The target is sarcosine oxidase subunit gamma from Cellvibrionales, possibly a single domain of it.

Target sequence: MSKLDAQTVILESPLHYFSKISSHPTSSSQLFNGDLEFGVVAKEMSLGCQLNLRGDTSDERFVTGVKTVLGVALATAPGTYQYNSDTAVYWLGPNEWLITSAKEAAELEALLRSKLEGHIAIVDVSGGQTLVNLRGHGVRTLLKKASVYDFYSWTDAVPGTGRCAQTTFAKATAIIANRTDGSFDIIIRRSFSDYIAQWLLDAAQEYGCRIESC

Starting binder: EKLTLDIPPGASKEEAKKNLRKFAEEWEKRKAAKGDDDDDDEDDEFVRRTLYYLTKKYFLHDN

Folding the sequences together gives this model.
Amino acid sequence: MSKLDAQTVILESPLHYFSKISSHPTSSSQLFNGDLEFGVVAKEMSLGCQLNLRGDTSDERFVTGVKTVLGVALATAPGTYQYNSDTAVYWLGPNEWLITSAKEAAELEALLRSKLEGHIAIVDVSGGQTLVNLRGHGVRTLLKKASVYDFYSWTDAVPGTGRCAQTTFAKATAIIANRTDGSFDIIIRRSFSDYIAQWLLDAAQEYGCRIESC
Amino acid sequence: EKLTLDIPPGASKEEAKKNLRKFAEEWEKRKAAKGDDDDDDEDDEFVRRTLYYLTKKYFLHDN
């Protein structure tokens, strides 16, 4: 039997522990040269601007104004998100969305306020959450163990739109969204990112794991 | 070049420790070469936390 595929993992403040345990000179560094297929590959990605938006989708001016400013239509169907190359809009509830963007939060908020009228709320929540992308053959199985929500049956996203759910991941609340390549994004408060790391450790024992760093 | 931490399926504890040590040493070398004013570490907070937890798991609980 050939060797099993391996997986990638992501983390934390190592300096304290490495000074205690890596007292010896290092052996020559060798990068892995295998074309190993890992069951779970993880990479932290920047969310940038994070705005919480509330408003009324029955008001066509609101819907049109958001699309004009963001270049992305509001996600109006439950459990969906809409996205382009730098901005995503996640449905959180009937009148509530999370907007993520590479654009500057203050400028984006100001543009939204200048175009939108009526009973709206915009709150800058930037920096509160991070995004970990998970890809590989083991990801759906990992999600099945980590959450009661059924991601296993989800089809992949299509260009411009996908599915999302705000639900429990391990012991924390997260937004979990699919991508066109079969991977999943886990949007979670930074204080709870350890739960993802712990689940990746468990996946490493079964599927192998790879963590990609910038 | 992108740096990766690899834990192959079925890796022994010793293989995992070796790979973790290699990744951590290269990670520290790259951070030192970039200097203190490089702010890319916000985007690598998850990597930093994963290294902490894995080091604790494999090296500090090896008693």

All structures here are computed, so every effect on binding is a prediction, not a measurement.

The first variant has arginine in place of Glu25, glutamine in place of Arg30 and histidine in place of Arg49, and the predicted effect on binding is favorable. In the second helix, Arg49 forms a salt bridge with target Asp194, whereas the shorter His49 lies against both Ser193 and Asp194. Arg25, in the first helix, reaches target Ile10, while position 30 makes no lasting contact. The binder also shifts, pairing its Glu45 with target Arg190 and losing the bridge from its Lys2 to target Glu212. No single edit can take the credit, and all three enter the new parent.

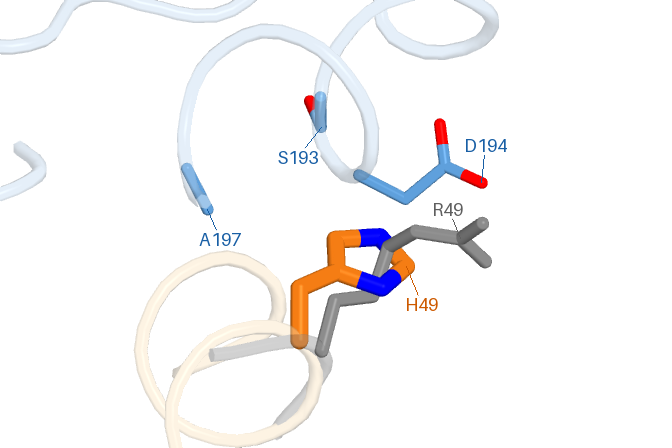
Histidine (orange) in place of Arg49 (gray), near target Ser193, Asp194 and Ala197 (blue). In every panel, a dashed line is a polar contact in that particular model; the discussion ignores those that don't recur across predictions.

Introduced together, methionine in place of Lys22, lysine in place of His49 and glutamine in place of Tyr53 sharply compromise predicted affinity. No reliable pose emerges. In the parent, Lys22 only grazes the target, but Tyr53 covers target Gln198, Leu201 and Asp202 and hydrogen-bonds to the last. Losing that ring is a plausible cause, though the His49 contacts are also at stake.

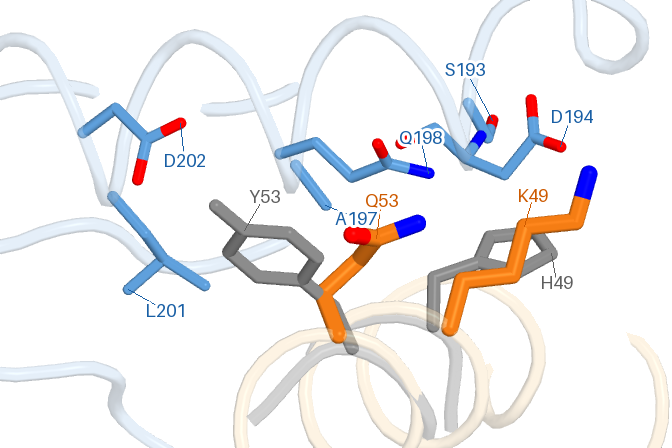
Lysine in place of His49 and glutamine in place of Tyr53, overlaid on the parent's pose near target Asp194, Gln198 and Leu201.

With methionine in place of Leu5, histidine in place of Arg21 and isoleucine in place of Thr50, modeled affinity declines. Met5 keeps the strand's backbone bond to target Ile211 and adds side-chain contact, and His21 loses only a marginal touch. Ile50 extends threonine's contact with target Leu201 to Ala197 and Ile211. The pose moves, however, and binder Tyr53 no longer rests on target Asp202, so the added hydrophobic bulk may disturb the helix's fit.

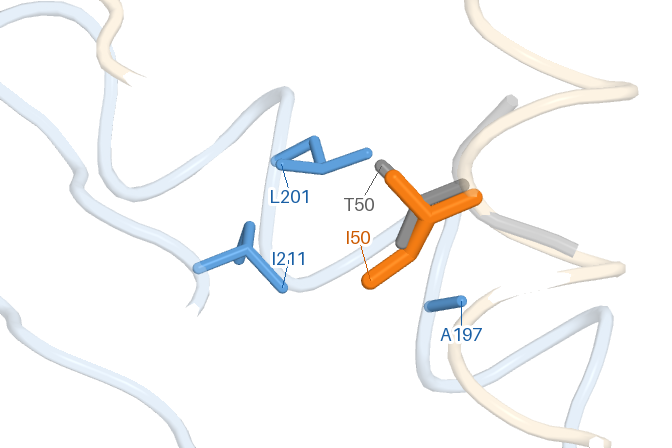
Isoleucine in place of Thr50, with target Ala197, Leu201 and Ile211.

Relative to the parent, the variant with leucine in place of Ile7 is predicted to bind better. Both residues make the same backbone hydrogen bond from the binder's strand to target Cys209. The pose adjusts so that binder Leu5 meets target Ile211 and binder Lys2 regains its bridge to Glu212, although binder Thr4 leaves that glutamate. Moving the side-chain branch away from the backbone may let the strand settle more comfortably. Leu7 is carried forward.

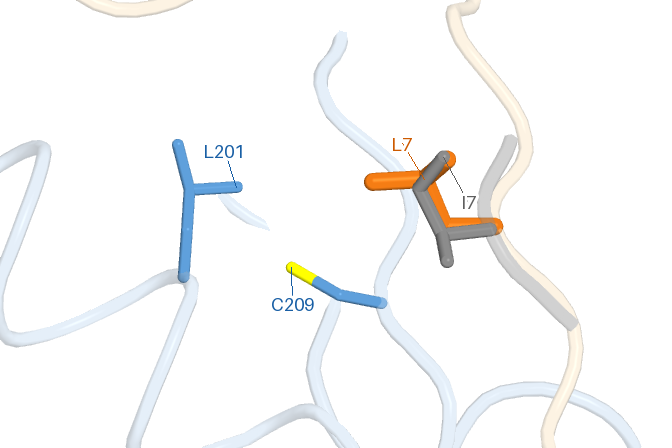
Leucine in place of Ile7, with target Leu201 and Cys209.

The computed effect of valine in place of Glu45 is detrimental. The second helix keeps its backbone bond to target Glu44 and sheds a like-charge pairing with it, but loses the salt bridge to target Arg190. That attraction seems to be worth more than the repulsion costs.

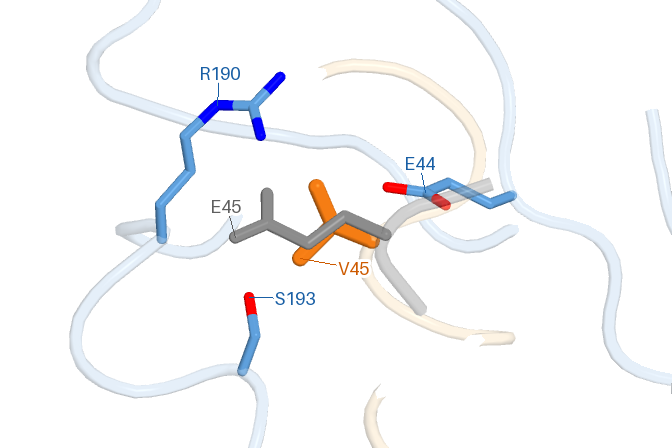
Valine in place of Glu45, with target Glu44, Arg190 and Ser193.

Isoleucine in place of Leu7, methionine in place of Phe23 and methionine in place of Leu54 give a greatly compromised predicted affinity. The complex cannot be modeled with confidence. The first edit undoes the earlier gain, the second removes a ring at the fringe of target Ile211 and Ser213, and the third alters a contact with target Leu201. Earlier designs dock with Ile7, so the methionines probably contribute.

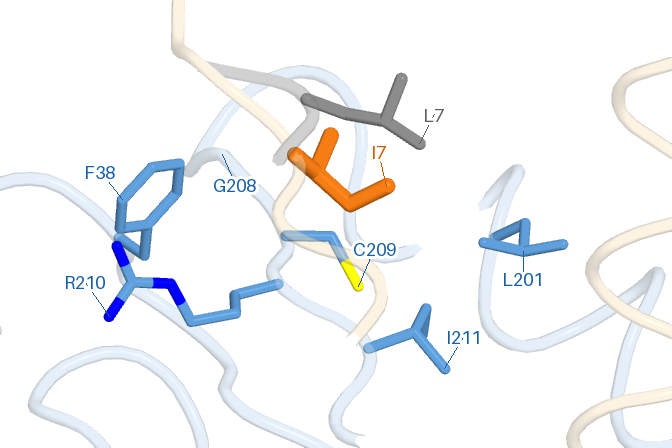
Isoleucine in place of Leu7, overlaid on the parent's pose near target Leu201, Cys209 and Ile211.

For the variant with phenylalanine in place of Thr4, arginine in place of Glu45 and serine in place of Tyr53, predicted affinity falls steeply. There is no dependable pose to inspect. Judging from the parent, a bulky ring replaces the threonine lying on target Arg210, a positive charge faces target Arg190, and serine is too small to cover Leu201. Any of these could matter.

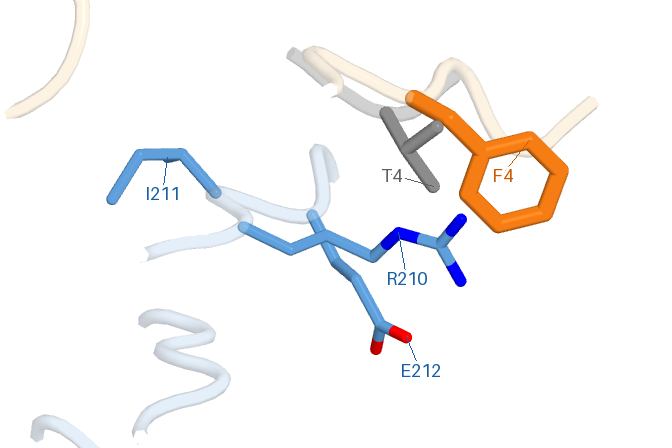
Phenylalanine in place of Thr4, overlaid on the parent's pose near target Arg210, Ile211 and Glu212.

Compared with the parent, a variant with methionine in place of Pro8, lysine in place of Glu45 and valine in place of Tyr53 is expected to bind much worse. Its placement is again uncertain. Pro8 rests on target Phe38 just beyond the strand, and methionine gives up its rigidity. The charge reversal at 45 and the loss of the ring at 53 recur, so the proline's share is unknown.

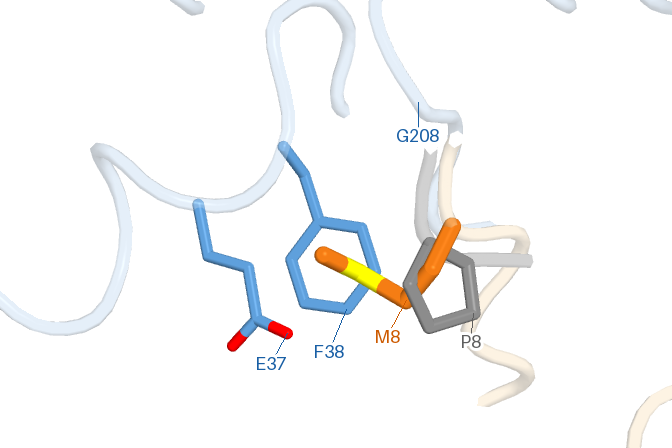
Methionine in place of Pro8, overlaid on the parent's pose near target Glu37, Phe38 and Gly208.

The predicted effect of phenylalanine in place of Leu54 is strongly detrimental. The ring still touches target Leu201, but the binder moves, and its Asp44 and Glu45 lose hydrogen bonds to target Cys214 and Glu44, respectively. The larger side chain may lever the far end of the helix out of position.

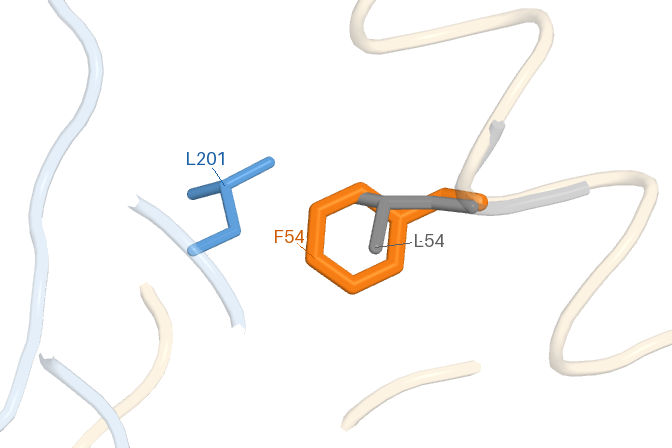
Phenylalanine in place of Leu54, with target Leu201.

Introduced into the strand, isoleucine in place of Leu3 leaves modeled affinity about the same. Either residue holds target Ser213 through backbone hydrogen bonds, which may explain the tolerance. New contacts from binder Thr4 to target Glu212 and binder Glu42 to target Arg190 bring no clear gain, and the parent keeps Leu3.

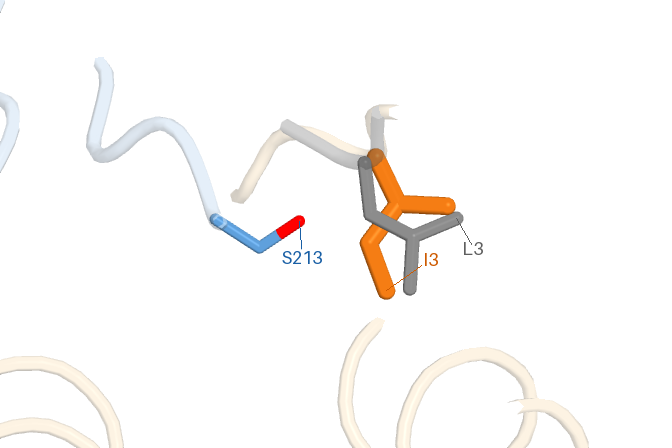
Isoleucine in place of Leu3, with target Ser213.

With serine in place of Lys2, alanine in place of Pro9 and alanine in place of Lys29, predicted affinity improves. Ser2 trades the salt bridge with target Glu212 for a hydrogen bond to the Ser213 backbone. Ala9 stays on target Tyr207 but leaves Gly208, and position 29 has no persistent contact either way. The Lys2 bridge appears dispensable, though the source of the gain is unresolved. This variant becomes the parent.

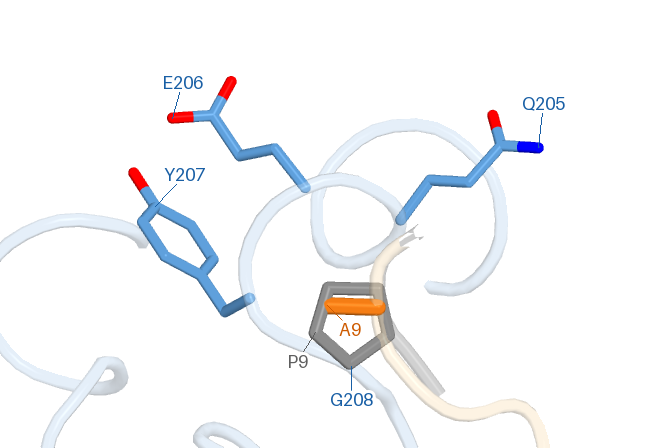
Alanine in place of Pro9, with target Glu206, Tyr207 and Gly208.

Relative to this parent, the variant with lysine in place of Tyr53 is predicted to bind far worse. Lysine keeps only the contact with target Gln198, losing Leu201 and the hydrogen bond to Asp202. As the pose shifts, binder Lys57 also loses its bridge to Asp202. This lone edit suggests that a flexible, charged chain cannot replace tyrosine's broad ring and hydroxyl.

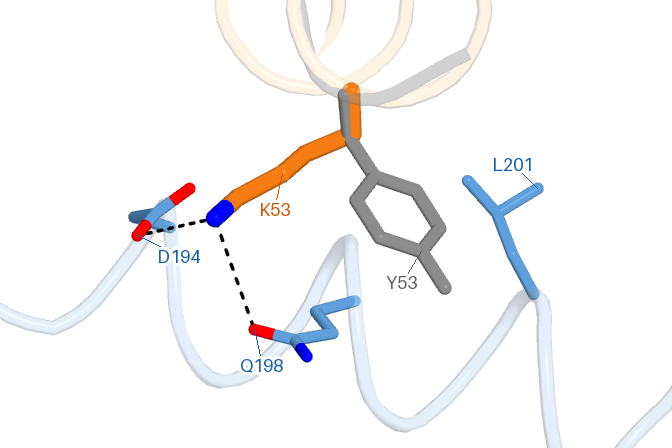
Lysine in place of Tyr53, with target Asp194, Gln198 and Leu201.

The computed effect of arginine in place of Lys56 is neutral. Neither side chain on this part of the second helix engages the target steadily, and the charge is unchanged. Lys56 stays.

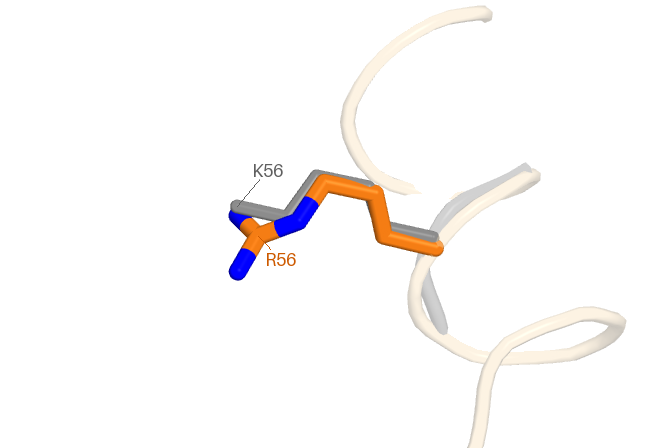
Arginine in place of Lys56, with no target residue close enough to draw.

Lysine in place of Glu1, methionine in place of Leu5 and arginine in place of Val47 together compromise predicted affinity severely. Lys1 loses a faint touch on target Ser213, and Met5 keeps its backbone bond to target Ile211 but not leucine's side-chain contact. Arg47 adds a hydrogen bond to Ser213, which valine only leans on, yet binder Leu3 and Glu45 each lose one, to target Ser213 and Glu44. The long arginine may crowd this corner, though the edits cannot be separated.

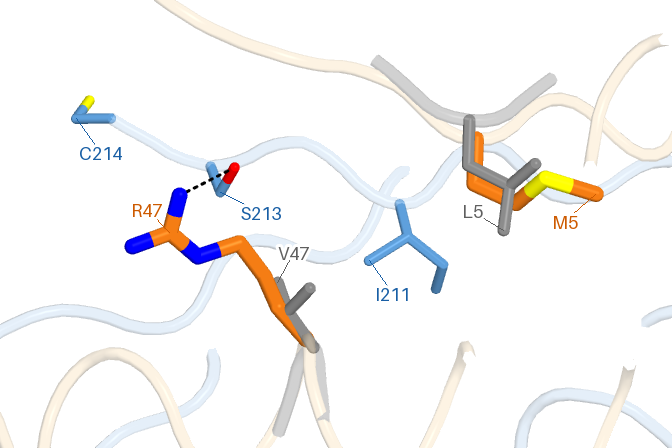
Methionine in place of Leu5 and arginine in place of Val47, with target Ile211, Ser213 and Cys214.

For the variant with arginine in place of Lys31, modeled affinity holds steady. The pose shifts, but this first-helix position has no regular target partner with either residue. The parent is retained.

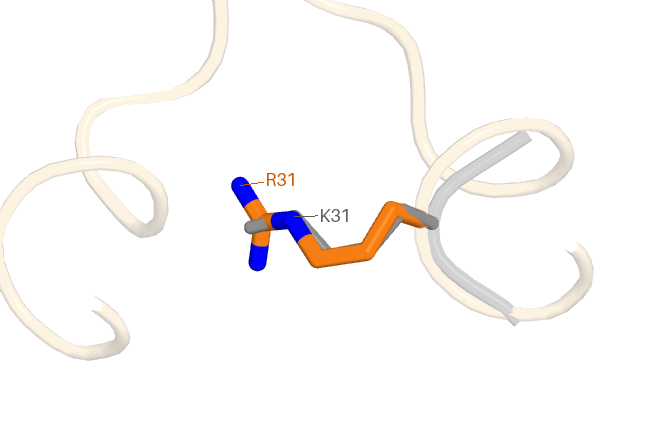
Arginine in place of Lys31, with no target residue in drawing range.

Against the parent, a variant with glutamine in place of Phe23, methionine in place of Phe46 and glutamate in place of Tyr53 is expected to bind much worse. No credible pose results. Phe23 had rested on target Ser213, and Phe46 had filled a largely hydrophobic patch of target Ala42, Glu44, Val132, Ala197, Leu200 and Ile211. Besides the loss of these rings and the tyrosine, Glu53 would put negative charge near target Asp202.

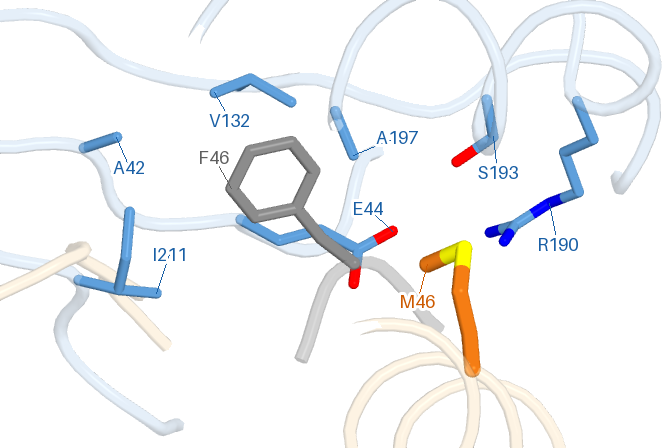
Methionine in place of Phe46, overlaid on the parent's pose near target Ala42, Val132, Ala197 and Ile211.

The predicted effect of asparagine in place of Ser2, aspartate in place of Glu45 and tyrosine in place of Phe46 is strongly detrimental. Asn2 loses the hydrogen bond to target Ser213, and binder Tyr53 slips off target Asp202. However, Asp45 still bridges to target Arg190, and Tyr46 touches the same residues as phenylalanine. The contacts hardly explain so large a drop, though burying a hydroxyl in that nonpolar patch could be costly.

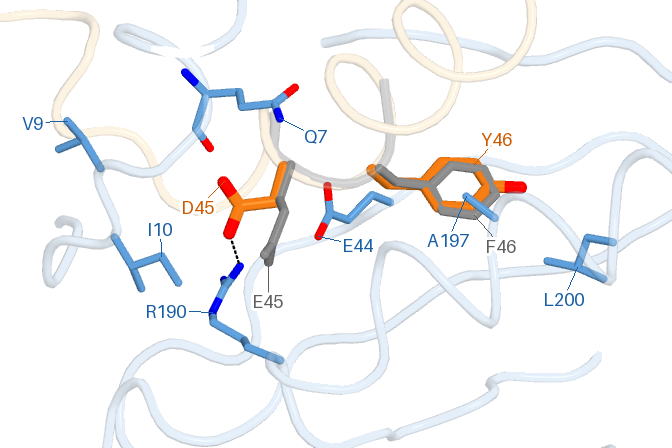
Tyrosine in place of Phe46 and aspartate in place of Glu45, with target Glu44, Arg190, Ala197 and Leu200.

Introduced into the current parent, valine in place of Glu45 compromises computed affinity. As before, the bridge to target Arg190 disappears and the pose moves, and this time binder Leu3 also loses a hydrogen bond to target Ser213. The repeat supports a role for the acidic side chain.

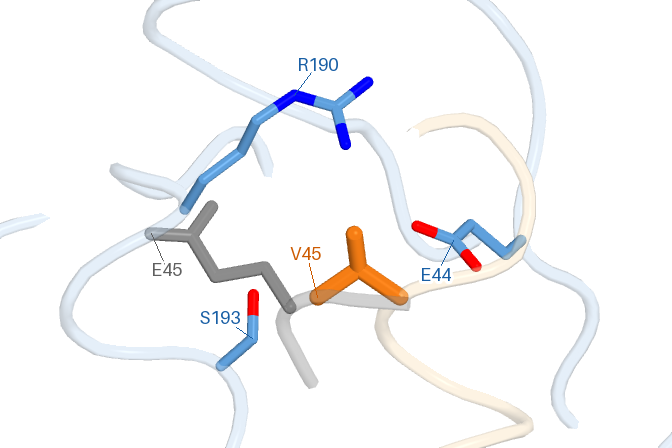
Valine in place of Glu45, with target Glu44, Arg190 and Ser193.

The best design is the last parent, carrying Ser2, Leu7, Ala9, Arg25, Ala29, Gln30 and His49. It is predicted to bind far better than the start, with a confidently modeled interface.

Final binder: ESLTLDLPAGASKEEAKKNLRKFAREWEAQKAAKGDDDDDDEDDEFVRHTLYYLTKKYFLHDN

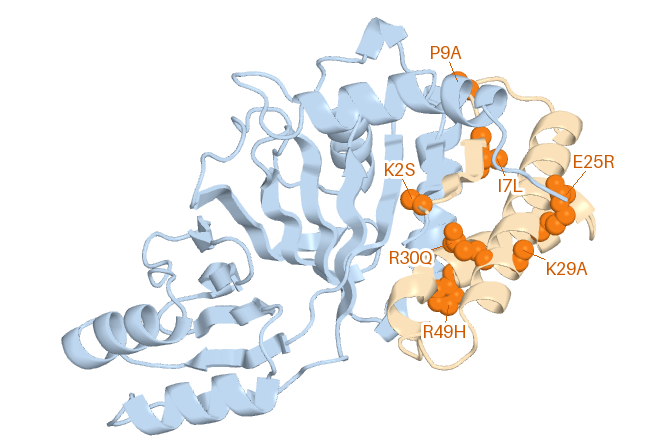
The final complex, with the target pale blue, the binder pale orange and side chains that differ from the start as orange spheres.

The predictions favor a binder that holds this target with a strand and a helix. Binder positions 3, 5 and 7 pair through their backbones with target Ser213, Ile211 and Cys209, and Asp6 bridges to target Arg210. Leucine is preferred to isoleucine at 7, while either serves at 3. On the helix, the models favor an acidic residue at 45 facing target Arg190, tyrosine at 53 across Gln198, Leu201 and Asp202, and leucine at 54 on Leu201. Phe46 in the hydrophobic patch, Leu5, Ser2, His49 and Thr50 also look worth keeping, though they were only changed alongside other positions. The predictions argue against removing the acid at 45, replacing the tyrosine at 53 or putting a bulky ring at 54, and they show no gain from swapping lysine for arginine away from the interface.